Side-chain preferences of a nanobody against a DUF465 protein

A glutamate projects from a helix of the target, the DUF465 domain-containing protein of Deltaproteobacteria bacterium RBG_13_65_10, and hydrogen-bonds to the CDR2 backbone of the starting nanobody.

Target: MDAKDEALIAEVAKENEELKKLWEEHLEYKRKIGNLDGRPYLTAEQEIERKRLQKYKLAGKDRIEEIVRPYRQ

Starting binder: QVQLVESGGGLVRTGGSLRLSCAASGSGVIILYAKWYRQAPGLQREWIATIYLLGSTNYASSVEGRFTGSRENEETVYLYLNNLEPEDTAVYYCEVYDLNTKEDYWGQGTQVTVSS

Modelled complex:
């Protein structure tokens, strides 16, 4: 997401608790994936976990975009 | 097809506790978030809790501190009802947003009856 999208999400989240929670979880997915990506190698278990997190992050992002769409020009 | 089954309702005395369960069945179901509602006779359905995939929760002020939502896994969430009072008597419904179909689904509800 670009900075304009993130600013809109932050503004809408002040009055939309569902968006706020989804956005907080989106940032947590990014953090968890970043931690795995910082490693030189991943175990098979970690590769499965990384793939699972990416799927969840993408789905959460899609729902976030659906919620904010009415606020865009 | 996704199907939801709420369970765990029943008759309990004032001050008692119950654990409600919302279990989704179907191929590849992943609950992105689940919302709990309740509806007393003659009243509109009232939102009471939301449980998100990583375990974040929101509560209506009417139940905060007494009810606790939690997630067991990708297909099942719970709502713990504590310190129940007669005004908590209602049919409790679960609505889920499935990650894969990107649609909302409802269960048929489970009855909670709190006696004095």

All structures and binding outcomes here are computed predictions, not experimental measurements. Numbering is sequential along each chain, without an antibody scheme, and residues belong to the binder unless assigned to the target. Each design modifies the running best, initially the starting binder, and only improvements are carried forward.

1. Variant Y52->D/L99->W shows a large loss in predicted affinity. Beforehand, Y52 in CDR2 rests against target E18, K21 and L22, and L99 in CDR3 against target K55, Y56 and A59. The variant cannot be placed reliably, and neither replacement can be blamed alone.

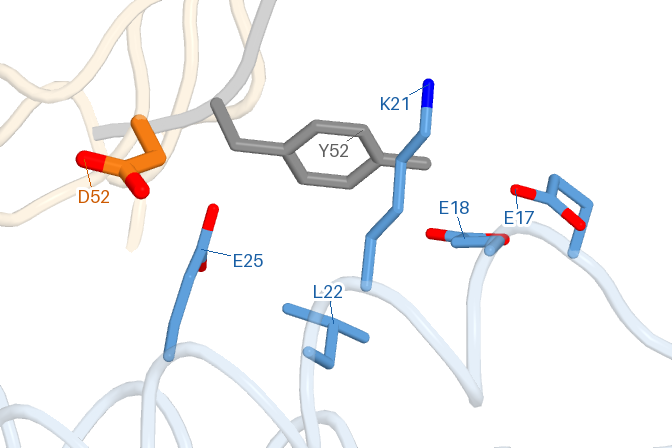
Y52->D, with the old side chain gray, the new one orange, and target residues including E18, K21 and L22 blue. In every panel, a dashed line is a polar contact in that particular model; the text counts only contacts that most of the models share.

2. With Y52->L in place, predicted binding is weaker than for the running best. No dependable pose emerges, but leucine presumably cannot reproduce the ring's broad contact with the target helix.

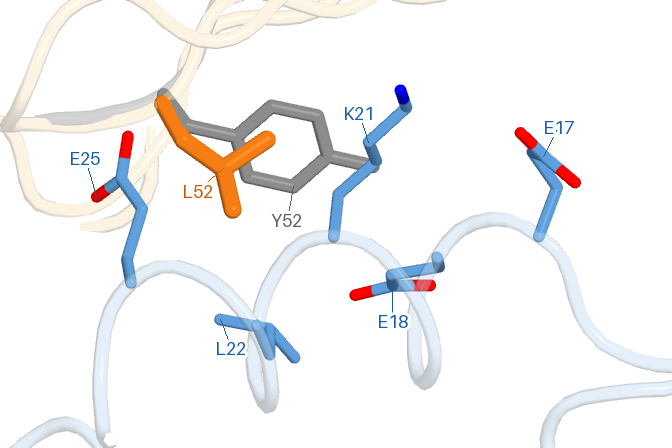
Y52->L beside target E18, K21 and L22.

3. The complex bearing L54->G/N58->S is predicted to be tighter, and this design becomes the running best. Position 54 gives up packing against target E25, E28 and Y29, but its backbone now hydrogen-bonds to target Y29 as well as E25. S58 adds a hydrogen bond to target E17, while L53 loses its backbone bond to target E25. Either replacement could supply the gain.

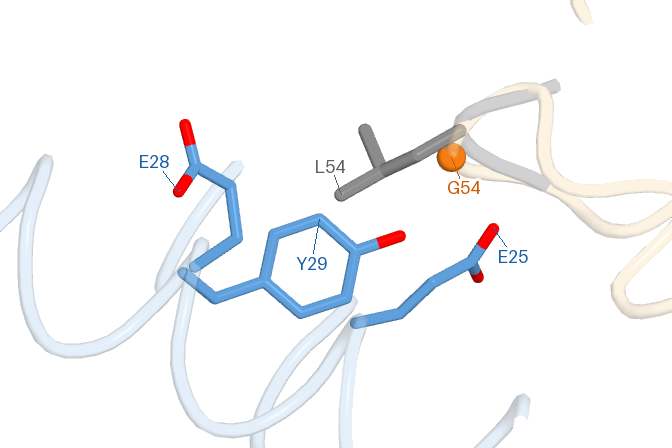
L54->G beside target E25, E28 and Y29.

4. For G54->L/S58->D, predicted binding moves downward. Leucine recovers its packing, but the backbone bonds from position 54 to target Y29 and from G55 to target E25 disappear. D58 forms a salt bridge with target K21 yet brings negative charge close to target E17, so both replacements may carry a cost.

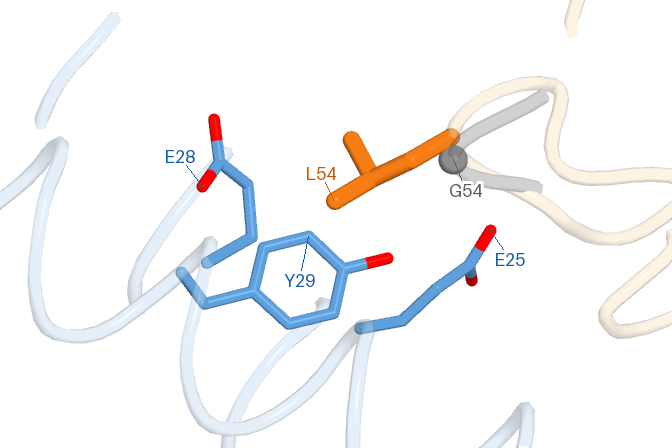
G54->L beside target E25, E28 and Y29.

5. In the prediction, L32->F renders the binder stickier toward the target, and it is kept. In CDR1, leucine touches only target R63, whereas phenylalanine also reaches target L22, A59 and G60. Covering this nonpolar patch apparently outweighs losing the Y33 hydrogen bond to target R63 and the K35 salt bridge to target E18.

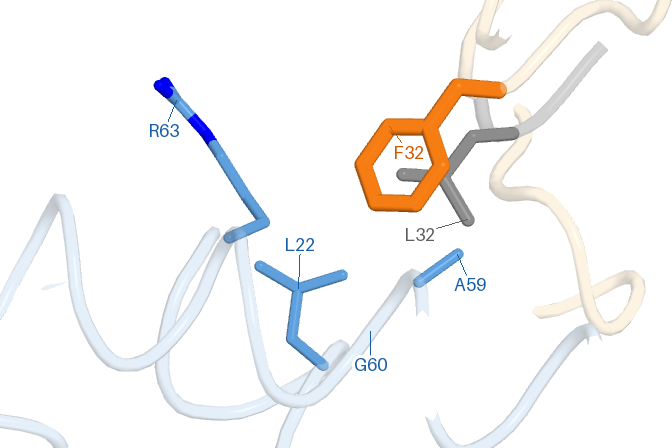
L32->F beside target L22, A59, G60 and R63.

6. Variant Y52->N/L53->A shows a large loss in computed affinity. It shrinks both the ring lying against target E18 and K21 and the leucine against target Y56. Lost packing is a plausible cause, although the variant has no trustworthy pose.

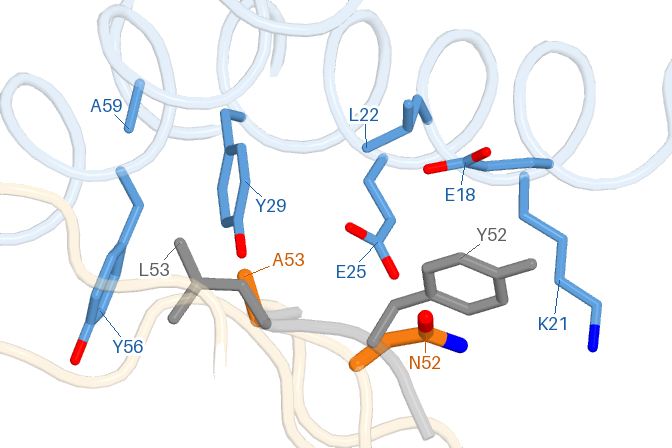
Y52->N/L53->A beside target E18, K21 and Y56.

7. With G55->S/T57->V in place, predicted binding is about the same, and the running best stands. S55 retains the backbone hydrogen bond to target E25. V57 loses the one to target K21 and only grazes that residue, suggesting that this bond is dispensable.

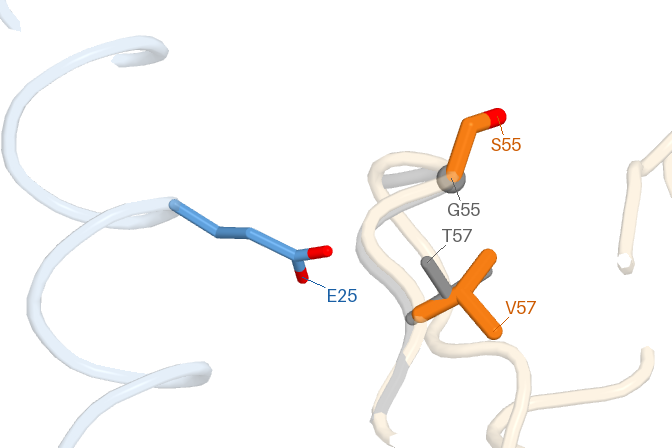
G55->S/T57->V beside target E25.

8. The complex bearing Y97->R is predicted to be much tighter, making this the running best. Tyrosine at this CDR3 position has no persistent target contact, whereas arginine forms a salt bridge with target E66, and K102 gains another with target D62. These pairings appear to outweigh the arginine's closeness to positively charged target R63.

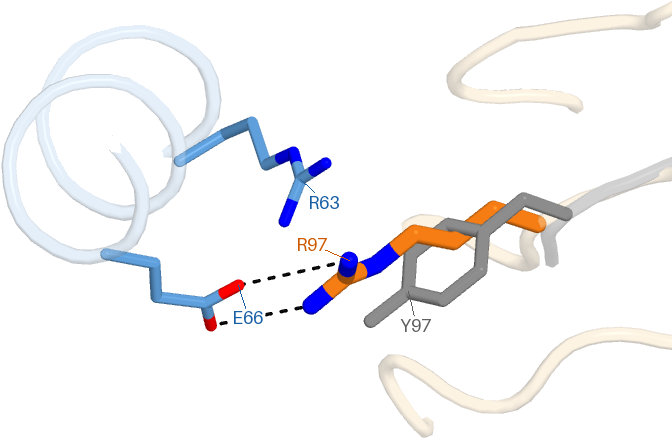
Y97->R beside target R63 and E66.

9. For Y52->W, predicted binding falls steeply. Tryptophan lies against target E18 and K21 just as tyrosine does, so the contacts do not explain the loss.

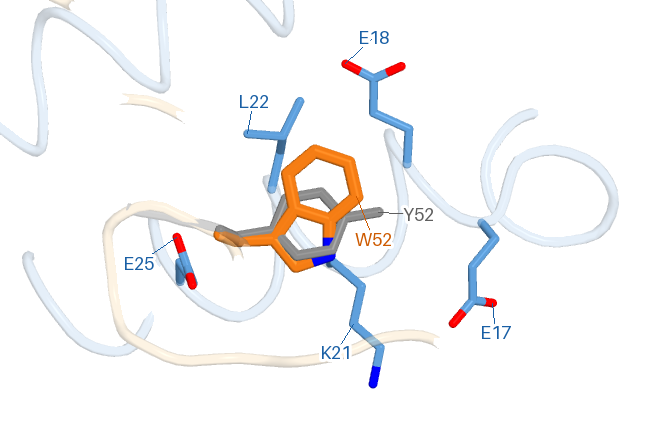
Y52->W beside target E18, K21 and L22.

10. As modelled, F32->L renders the binder far less sticky. Leucine keeps target A59 but loses target L22, G60 and R63, which supports a role for the ring in spanning this patch. New packing by Y33 against target R63 and Y52 against target L22 does not compensate.

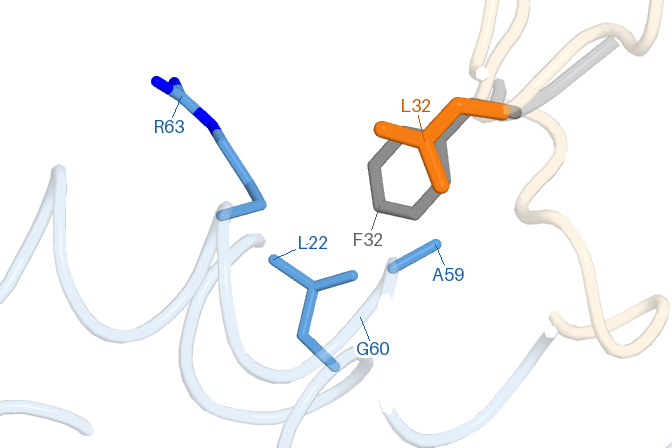
F32->L beside target L22, A59, G60 and R63.

11. Variant G54->M shows a loss in predicted affinity. Methionine stretches across target E25, E28, Y29 and K32, but its backbone no longer bonds to target Y29, nor that of G55 to target E25. Backbone fit seems to matter more here than added side-chain contact.

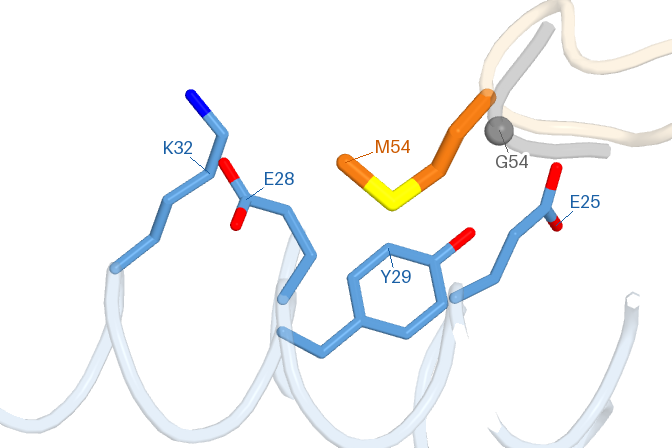
G54->M beside target E25, E28, Y29 and K32.

12. With G54->T in place, computed binding is weaker. Threonine and the L53 backbone add hydrogen bonds to target E25, but G55 and S56 lose theirs, and the bond to target Y29 also goes. Glycine, lacking a side chain, probably permits a loop shape that larger residues disturb.

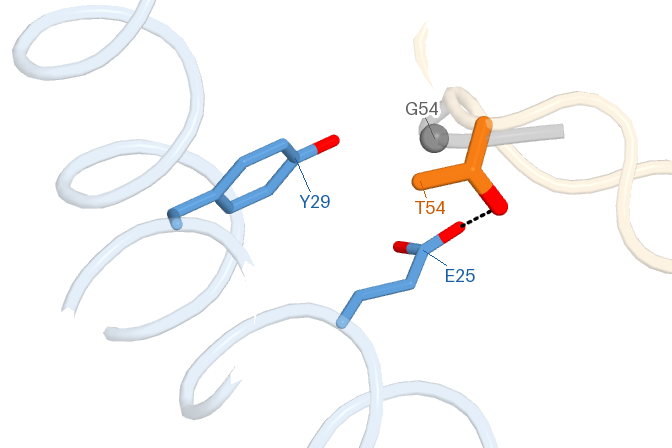
G54->T beside target E25 and Y29.

13. The complex bearing F32->M is expected to be looser than with the running best. Methionine retains target A59 and R63 but misses target L22 and G60. A flexible nonpolar chain seems only a partial substitute for the flat ring.

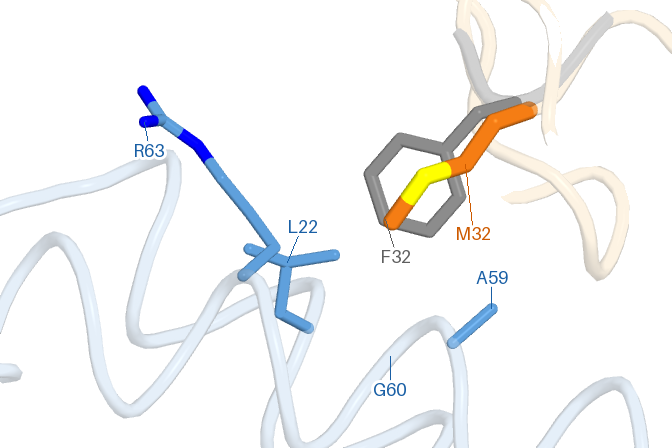
F32->M beside target L22, A59, G60 and R63.

14. For S58->R/K102->Q, predicted binding drops sharply. R58 still touches target E17 but loses the hydrogen bond and forms no salt bridge in return. Neutral Q102 forfeits the salt bridge with target D62 and merely brushes target A59. Backbone bonds from G55 and T57 to the target also vanish, leaving several possible causes.

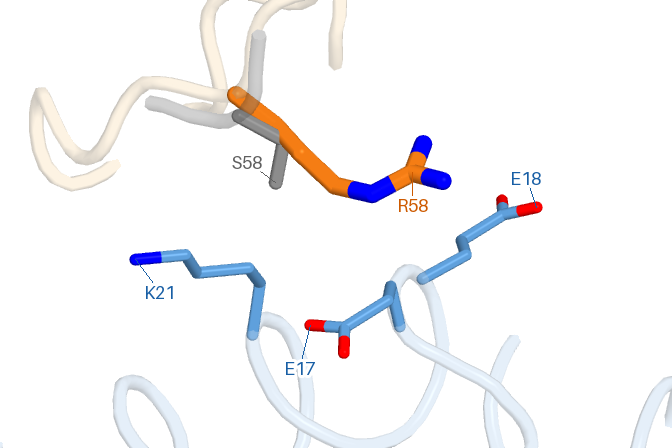
S58->R beside target E17, E18 and K21.

15. In the prediction, F32->S makes the binder much less sticky. Small, polar serine holds no lasting contact with the target, presumably leaving bare much of the nonpolar surface that phenylalanine covers.

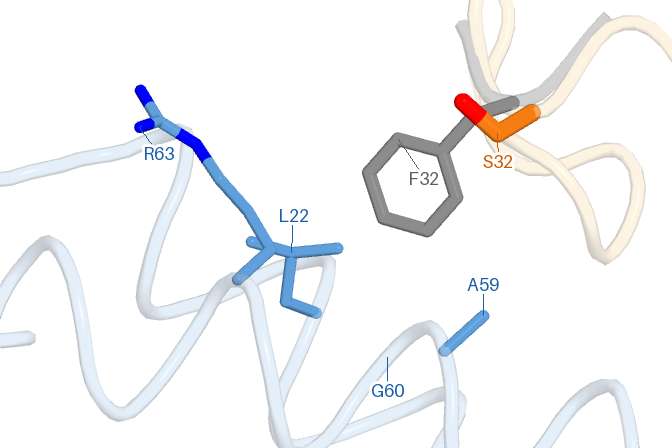
F32->S beside target L22, A59, G60 and R63.

16. Variant R97->W shows a large loss in modelled affinity. Tryptophan finds no stable partner, and the salt bridges from R97 to target E66 and K102 to target D62 both disappear. Together with the earlier tyrosine, this suggests that the position needs charge rather than bulk.

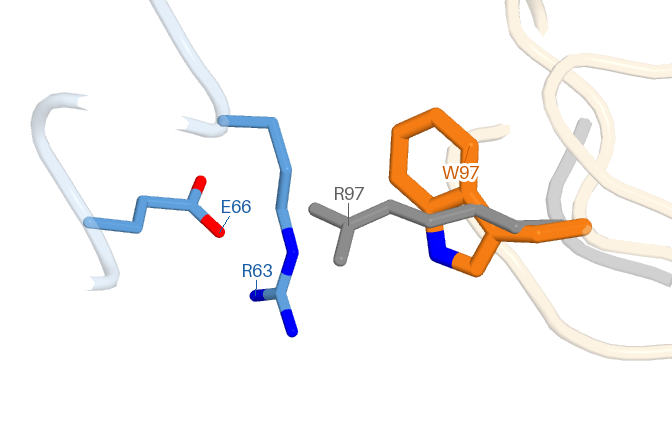
R97->W beside target R63 and E66.

17. With L53->D/S58->P in place, predicted binding is far weaker. Aspartate puts a charge where leucine meets target Y56, and proline removes the hydroxyl available to target E17 while constraining the backbone. Without a reliable pose, both explanations remain conjecture.

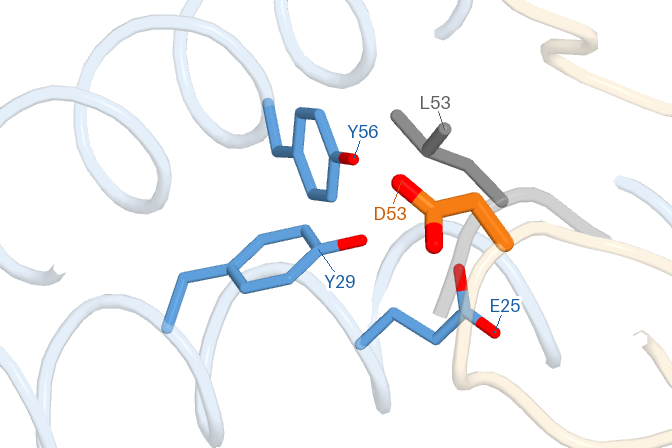
L53->D, laid onto the earlier design's pose, beside target E25, Y29 and Y56.

18. The complex bearing D104->Y is predicted to be about as tight as with the running best, so the replacement is dropped. Aspartate here in CDR3 has no consistent target contact, and tyrosine only skims target R63 and E66. Y33 gains hydrogen bonds to target E18 and R63 without evident benefit.

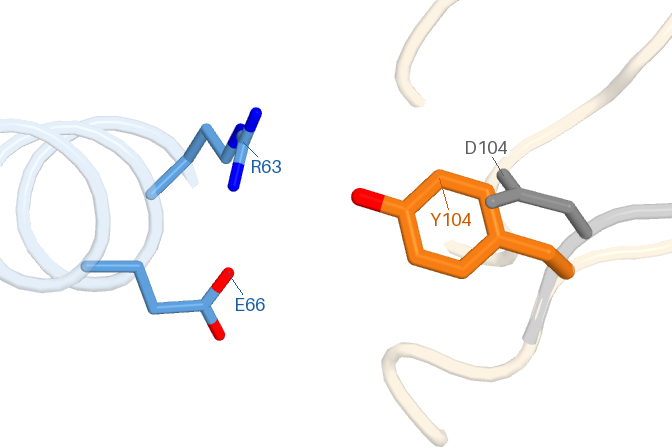
D104->Y beside target R63 and E66.

19. For L53->M, predicted binding moves downward. Methionine preserves the contact with target Y56 and adds target Y29, so the contacts leave the decline unexplained.

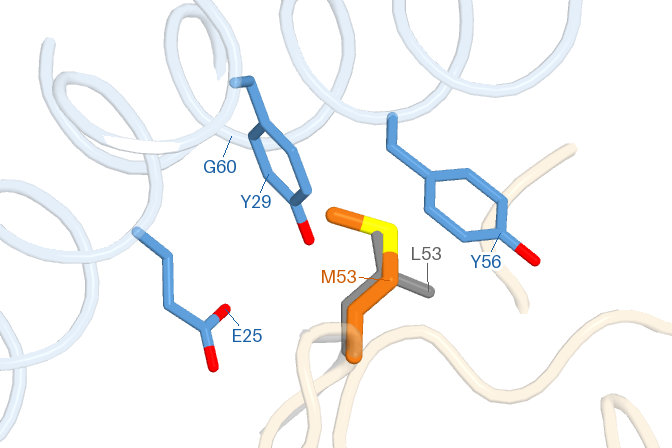
L53->M beside target Y29 and Y56.

The best design overall is design 8, which carries L32->F/L54->G/N58->S/Y97->R. It has a confidently modelled interface and is predicted to bind far better than the starting binder.

Final binder: QVQLVESGGGLVRTGGSLRLSCAASGSGVIIFYAKWYRQAPGLQREWIATIYLGGSTSYASSVEGRFTGSRENEETVYLYLNNLEPEDTAVYYCEVRDLNTKEDYWGQGTQVTVSS

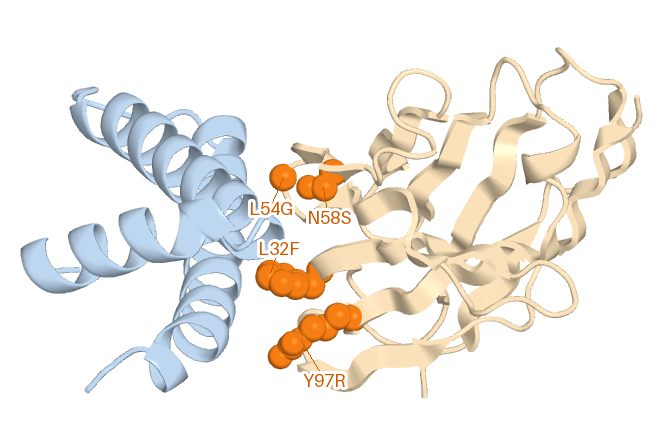
The final complex, with the target pale blue, the binder pale orange, and side chains that differ from the start as orange spheres.

Against this target, the predictions favor a binder that combines nonpolar packing, backbone hydrogen bonds and paired charges. Position 32 does best with phenylalanine across target L22, A59, G60 and R63. In CDR2, the preferred arrangement has Y52 against target E18 and K21, L53 against target Y56, and G54 letting the loop backbone bond to target E25 and Y29. S58 offers a small polar partner to target E17, although its contribution is never isolated. In CDR3, R97 supplies positive charge to target E66, probably supported by K102 at target D62.

The predictions disfavor nonaromatic substitutes at binder position 32, leucine or tryptophan at 52, methionine at 53, added side chains at 54 and uncharged aromatics at 97. They also caution against gaining side-chain contact at the expense of the backbone bonds around target E25.